# Reading mutations in a minibinder against a PTS EIIB type-4 domain

The starting design is a helical minibinder of 82 residues that rests its first and third helices against a PTS EIIB type-4 domain-containing protein. All structures and effects on binding described here are computed, not measured.

Target sequence: MSVKMVRIDDRLIHGQIVAAWAKSLSIKRIWIVDDVVSKDVFITNVMKMVAPPDTELVITGTDQILKLVKEYDESDKNTLILVKYPMVAKQLFDAGLQHRELNVGGMGANAERKKLFKNISASEEEKKTLKEMQESGVKVYFQVTPNDRQTMYEEGKTC

Starting binder sequence: MTEKEREEKILLMLQKFFARKFMEGDPNSPESKRFEAQFIKDMKEELGKLSGKNFRKLKKIAFKNFKYRGHMKVFEKIFGNQ

Modelled complex:
């Protein structure tokens, strides 16, 4: 399977965290799925400047999920998928993505969100979406950096 | 250089500023402070060569991005009371 990670990170590509994951997993393609970012030429140009070296950056809306899930599952190019929201991750898994794990790496606090794990927050709707993916057989876990301990998501429990 | 070419250069400078800030580890390092100072100086030079209409156009674009993405103090140093 060429997809090595599906990660929620509300900052998408930022700092050294994504670069560390890309190195750890020998990533050759980063696929960002976001309906707002994919239409913003200013930010897509910024993201192209900060993408790890020797890595293809693909930025699309959700309308490309069905096509690209199939294409990338059949590819030999190691792929990291980045999304901002659990609902977008759910669309990837519902489309039949062979990789059945979800890394919850970055979900910052806001008015609708409550602490879920360390500095990761989620709303009630987002927690419901995470639960639905888990019930469908997706391994949902917390791990911010490659060197961090992996911690499984447990409904109704906060850390 | 045409006005259009200068506008494109300024937009690229803005994108490079935010690219650097996305990847920056310590915003208070001497390197970060020198980068900000040089960026402000270069932006003022390029903006000073624009017509008033194109200056206002780029100010609106810059304001939107600095407000949305942070670093409003840098915007204020570039544009001041203009």

The binder's first helix lies along a hydrophobic patch formed by the target's Phe42, Ile43, Val46, Met49 and Val50. From the third helix, Asn65 touches target Phe42, while Arg69 meets target Ile43 and forms a salt bridge with target Asp40. Each trial is compared with the reference, the best design so far, which at first is this one.

## M23L

What happens when leucine replaces Met23 in the binder's first helix?

The variant is far inferior by the score. Methionine lies against target Gly15 and Val50, and with leucine the model cannot place the binder reliably. A slender, flexible chain may fit this spot better than a shorter, branched one.

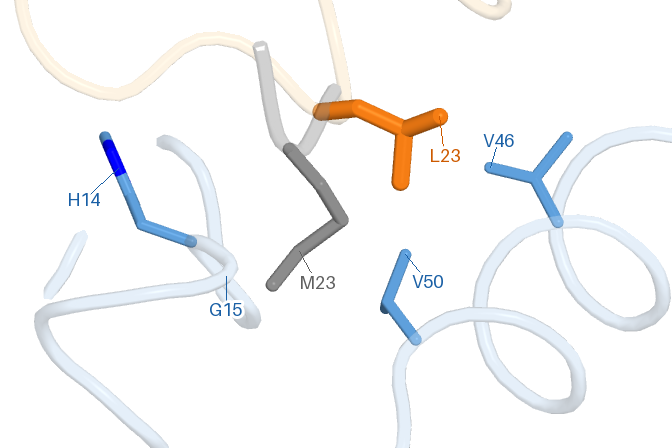
M23L is shown near target His14, Gly15, Val46 and Val50, with the old side chain gray, the new one orange and target residues blue. In every panel, a dashed line is a polar contact in that particular model; the text counts only contacts that most of the models share.

## Q15F

How does phenylalanine fare in place of the binder's Gln15?

The calculation strongly disfavors it. Glutamine reaches from the first helix across target Phe42, Val46 and Met49, whereas the variant has no dependable docked position. Although those neighbors are hydrophobic, a rigid ring may be too bulky to lie among them.

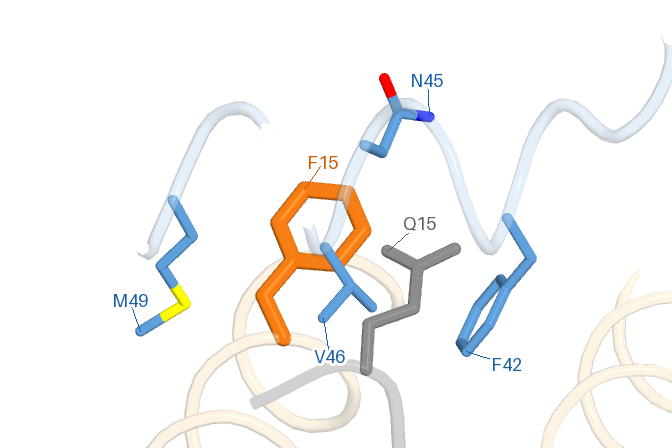
Q15F is shown with target Phe42, Asn45, Val46 and Met49.

## N65V

In the binder's third helix, what comes of exchanging Asn65 for valine?

By the model, the design becomes much less likely to bind. Asparagine touches target Phe42, and with valine the arrangement of the complex is uncertain. Hydrophobic character alone seems insufficient beside that ring.

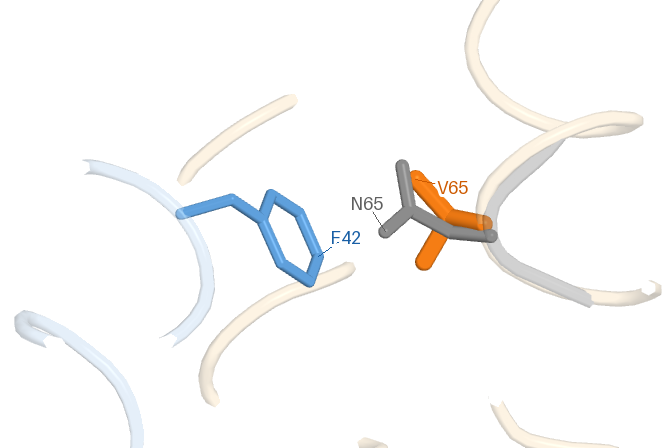
N65V is overlaid on the earlier design's pose beside target Phe42.

## K16V

Does valine suit the first-helix position held by binder Lys16?

This mutation is predicted to diminish binding sharply. Lysine leans on target Met49, but the valine variant finds no convincing placement. The long hydrocarbon stem of lysine may supply a contact that valine cannot reach.

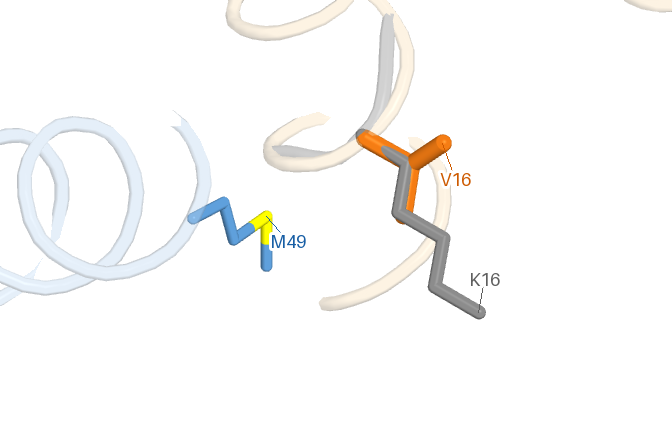
K16V is overlaid on the earlier design's pose next to target Met49.

## N65I

What does isoleucine do in place of the binder's Asn65?

It is heavily disfavored by the calculation. The reference sets asparagine against target Phe42, while this variant yields no trustworthy complex. One more carbon than valine apparently does not fix the problem.

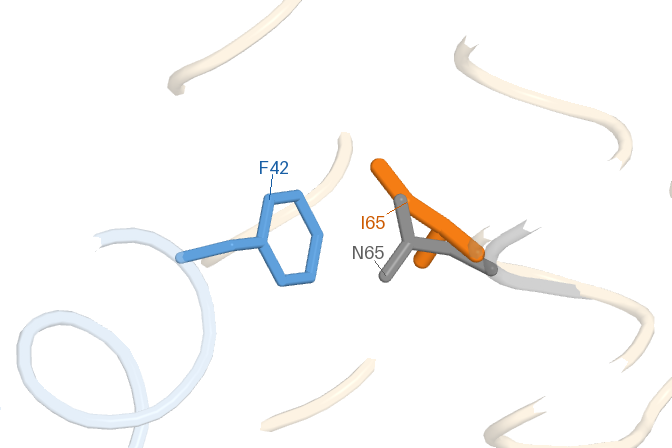
N65I is laid onto the earlier design's pose, with target Phe42 drawn.

## F22L

How does the design respond when Phe22, in the binder's first helix, becomes leucine?

The mutation is predicted to boost binding, and the variant becomes the reference. Both residues form a backbone-to-backbone hydrogen bond with target Gly15. Phenylalanine rests on target Ile43 and Val46, while leucine meets Val50 instead. The smaller side chain may settle more comfortably between the target's helices while preserving the backbone pairing.

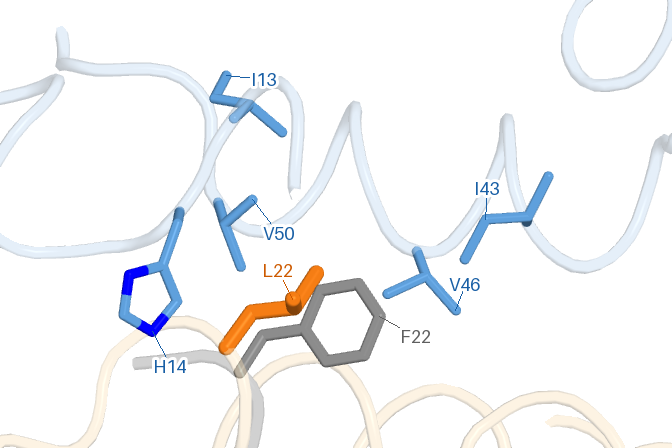
F22L is shown among target Ile13, His14, Ile43, Val46 and Val50.

## N65K

With Leu22 carried forward, what is the effect of lysine at binder position 65?

The result is far inferior by the score. Asn65 touches target Phe42, but with lysine the binder's position is unresolved. A flexible, charged chain may be a poor match for this largely nonpolar spot.

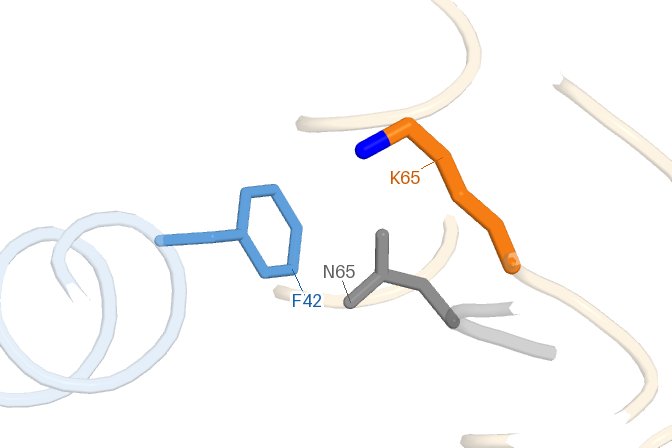
N65K is shown beside target Phe42.

## N65M

And if the binder's Asn65 becomes methionine?

Binding is much less likely, by the model. Asparagine's contact with target Phe42 gives way to a complex too uncertain to interpret. Since methionine is neutral and unbranched, neither charge nor branching alone seems to explain the results at this position.

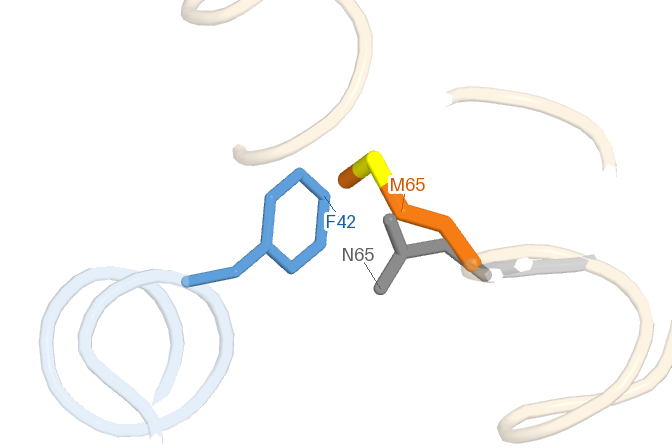
N65M is superimposed on the earlier design's pose near target Phe42.

## N65Y

What follows from putting tyrosine in place of binder Asn65?

The calculation strongly favors it, and N65Y joins F22L in the reference. Where asparagine touches only target Phe42, tyrosine lies against Asp40, Phe42 and Ile43 and hydrogen-bonds to Asp40. A broad ring with a polar tip plausibly suits this border between a hydrophobic helix surface and an acidic loop residue.

Other contacts shift too. Binder Arg69 loses its salt bridge to target Asp40 and its packing against Ile43, and binder Lys64 and Tyr68 take up those respective roles. Binder Gln15 also gains target Asn45, so the benefit may extend beyond the tyrosine's own contacts.

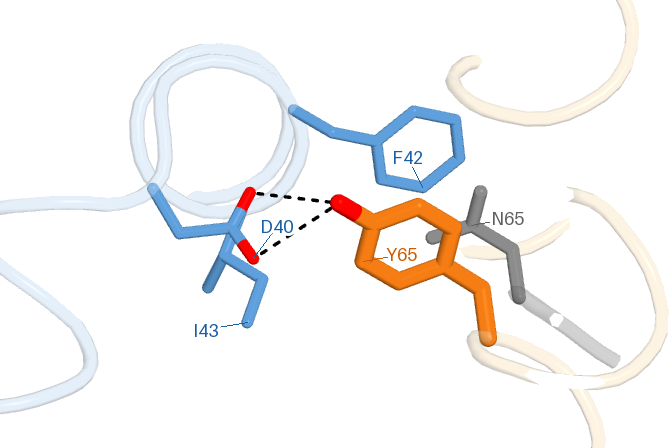
N65Y is shown with target Asp40, Phe42 and Ile43.

## L14P

How does proline behave as a replacement for the binder's Leu14?

It is predicted to diminish binding greatly. Leucine sits against target Phe42, and the proline variant cannot be docked with confidence. Proline lacks the amide hydrogen used in helical hydrogen bonds, so it probably distorts the first helix as well as removing leucine's contact.

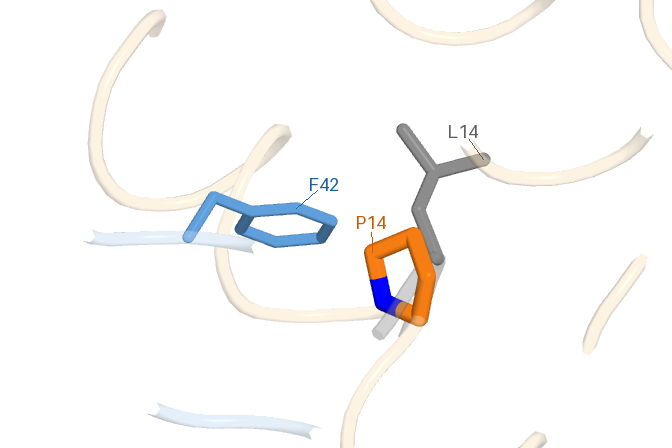
L14P is shown next to target Phe42.

## Y65L

What happens if the binder's Tyr65 is changed to leucine?

By the score, the variant is greatly inferior. Tyrosine engages target Asp40, Phe42 and Ile43, whereas leucine leaves the binder without a reliable placement. Leucine offers neither a ring nor a side-chain hydrogen bond, and both losses may matter.

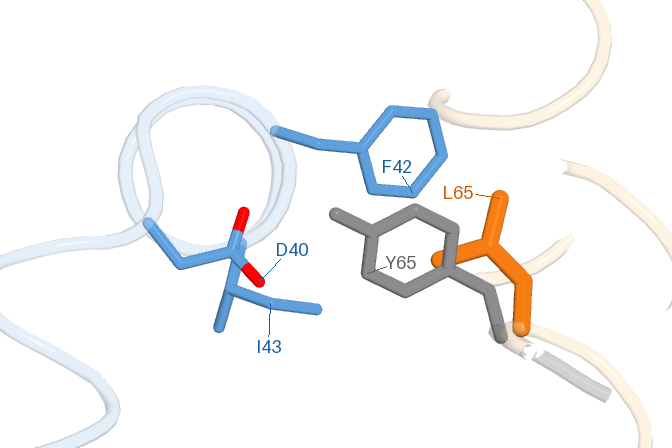
Y65L is shown alongside target Asp40, Phe42 and Ile43.

## Y65H

How does histidine compare with tyrosine at binder position 65?

The calculation disfavors it. Histidine keeps the contact with target Phe42 but loses Ile43 and Asp40, including the hydrogen bond. Binder Arg69 returns to target Asp40 and Ile43, while binder Lys64 loses its salt bridge. Binder Tyr68 gives up both target Ile43 and a hydrogen bond to target Lys84. The setback is milder than with leucine, suggesting that a smaller ring does part of tyrosine's job.

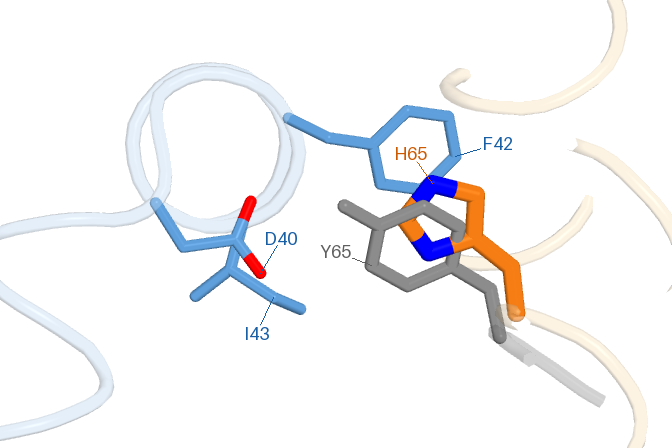
Y65H is shown near target Asp40, Phe42 and Ile43.

## F18W

What does tryptophan bring in place of Phe18 in the binder's first helix?

It makes the design far less likely to bind, by the model. Either ring contacts target Phe42 and Val46, but in the variant binder Tyr68 no longer meets target Ile43. The larger ring may nudge the third helix, though the contacts do not fully explain so large an effect.

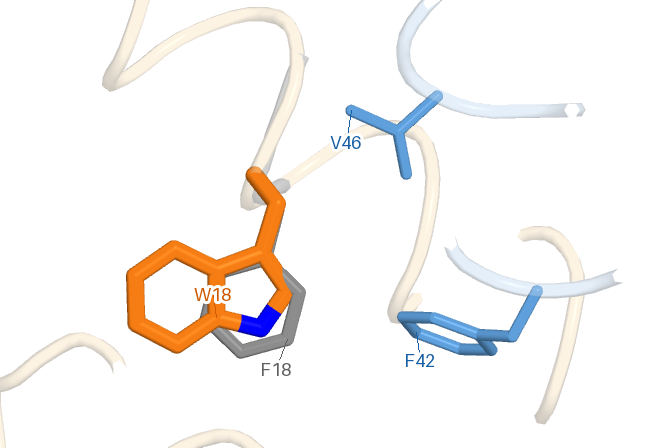
F18W is shown with target Phe42 and Val46.

## L22V

What is the result of shortening the binder's Leu22 to valine?

Valine is inferior by the score. It still touches target Val50, but the backbone hydrogen bond to target Gly15 disappears. Phenylalanine and leucine both support that bond, so valine's branching close to the main chain may disturb the geometry it needs.

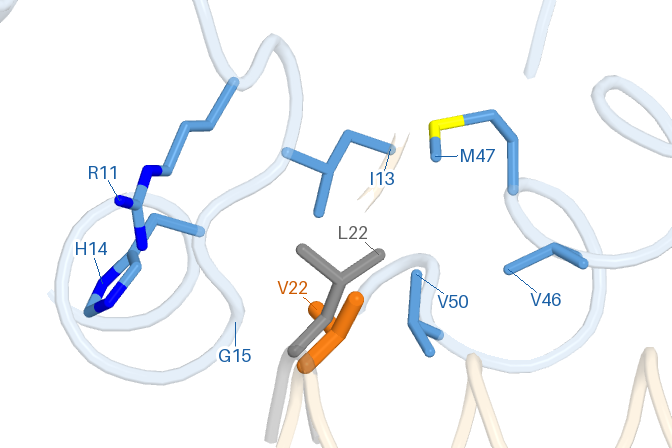
L22V is shown among target Arg11, Ile13, His14, Gly15, Val46, Met47 and Val50.

## I78L

In the binder's fourth helix, how does leucine compare with Ile78?

The two are about level by the score, and the reference keeps isoleucine. Neither makes a lasting contact with the target, which probably explains why this conservative swap matters so little.

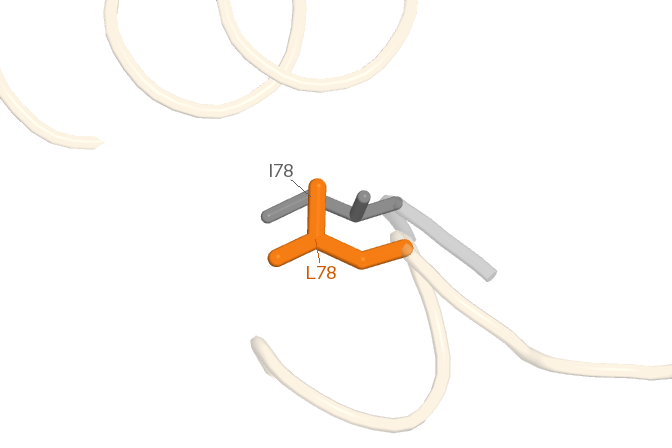
I78L is shown with no target residue close enough to be drawn.

## K16I

How does isoleucine fare in place of binder Lys16?

The calculation disfavors it by a wide margin. Lysine rests on target Met49, and with isoleucine no well-defined complex emerges. Like valine, isoleucine branches at the beta carbon and is uncharged, so lost reach, lost charge or a less stable helix could each contribute.

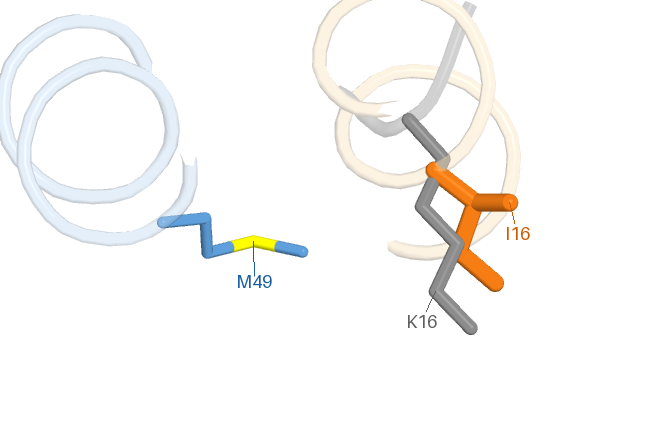
K16I is shown beside target Met49.

## R69F

What happens when Arg69, in the binder's third helix, becomes phenylalanine?

The variant is superior by the score and becomes the reference. With Tyr65 present in the binder, arginine only grazes target Arg11, Ile43 and Met47. Phenylalanine settles against target Phe42, Ile43 and Val46. The gain plausibly comes from trading a charge that has lost its partner for a ring that covers hydrophobic surface.

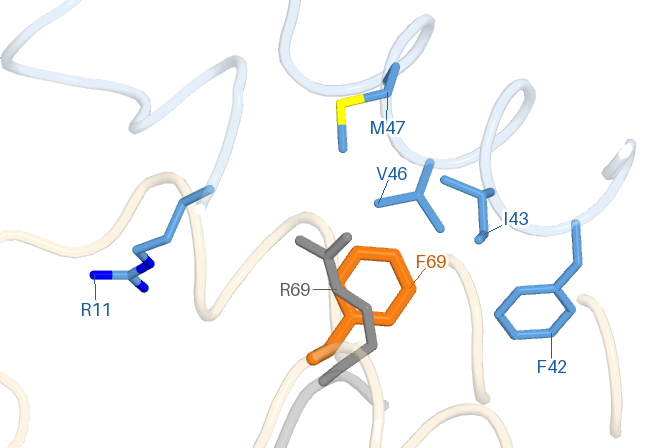
R69F is shown with target Arg11, Phe42, Ile43, Val46 and Met47.

## F22L/N65Y/R69F

The best design overall carries F22L/N65Y/R69F. It is far superior to the start by the score, and its interface is predicted with confidence.

Final binder sequence: MTEKEREEKILLMLQKFFARKLMEGDPNSPESKRFEAQFIKDMKEELGKLSGKNFRKLKKIAFKYFKYFGHMKVFEKIFGNQ

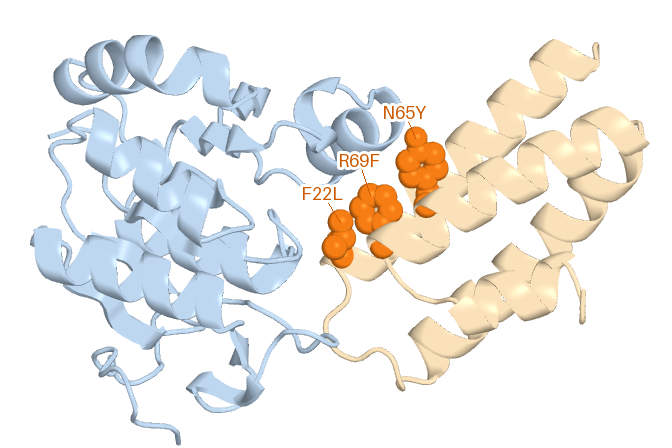
The whole final complex is shown with the target pale blue, the binder pale orange and the F22L/N65Y/R69F side chains as orange spheres.

## What this target wants from a binder

The predictions favor close, mostly nonpolar cover for the target surface from Phe42 to Val50. On the binder's first helix, Leu11, Leu14, Gln15 and Phe18 surround target Phe42, while binder Gln15, Lys16 and Ala19 meet target Met49. Binder Leu22 and Met23 touch target Val50 and make backbone hydrogen bonds to target Gly15 and Gln16, respectively. At binder position 22, leucine is preferred to both phenylalanine and valine.

On the binder's third helix, the predictions favor aromatic rings. Tyrosine at 65 combines packing with a hydrogen bond to target Asp40, and alongside it phenylalanine at 69 extends the hydrophobic contact. Binder Lys64 adds a salt bridge to target Asp40, and binder Tyr68 covers target Ile43.

In the binder, the calculation argues against proline at 14, phenylalanine at 15, beta-branched residues at 16, tryptophan at 18, leucine at 23, and aliphatic side chains or lysine at 65. Even on this hydrophobic surface, shape and reach appear to count for more than added hydrophobicity.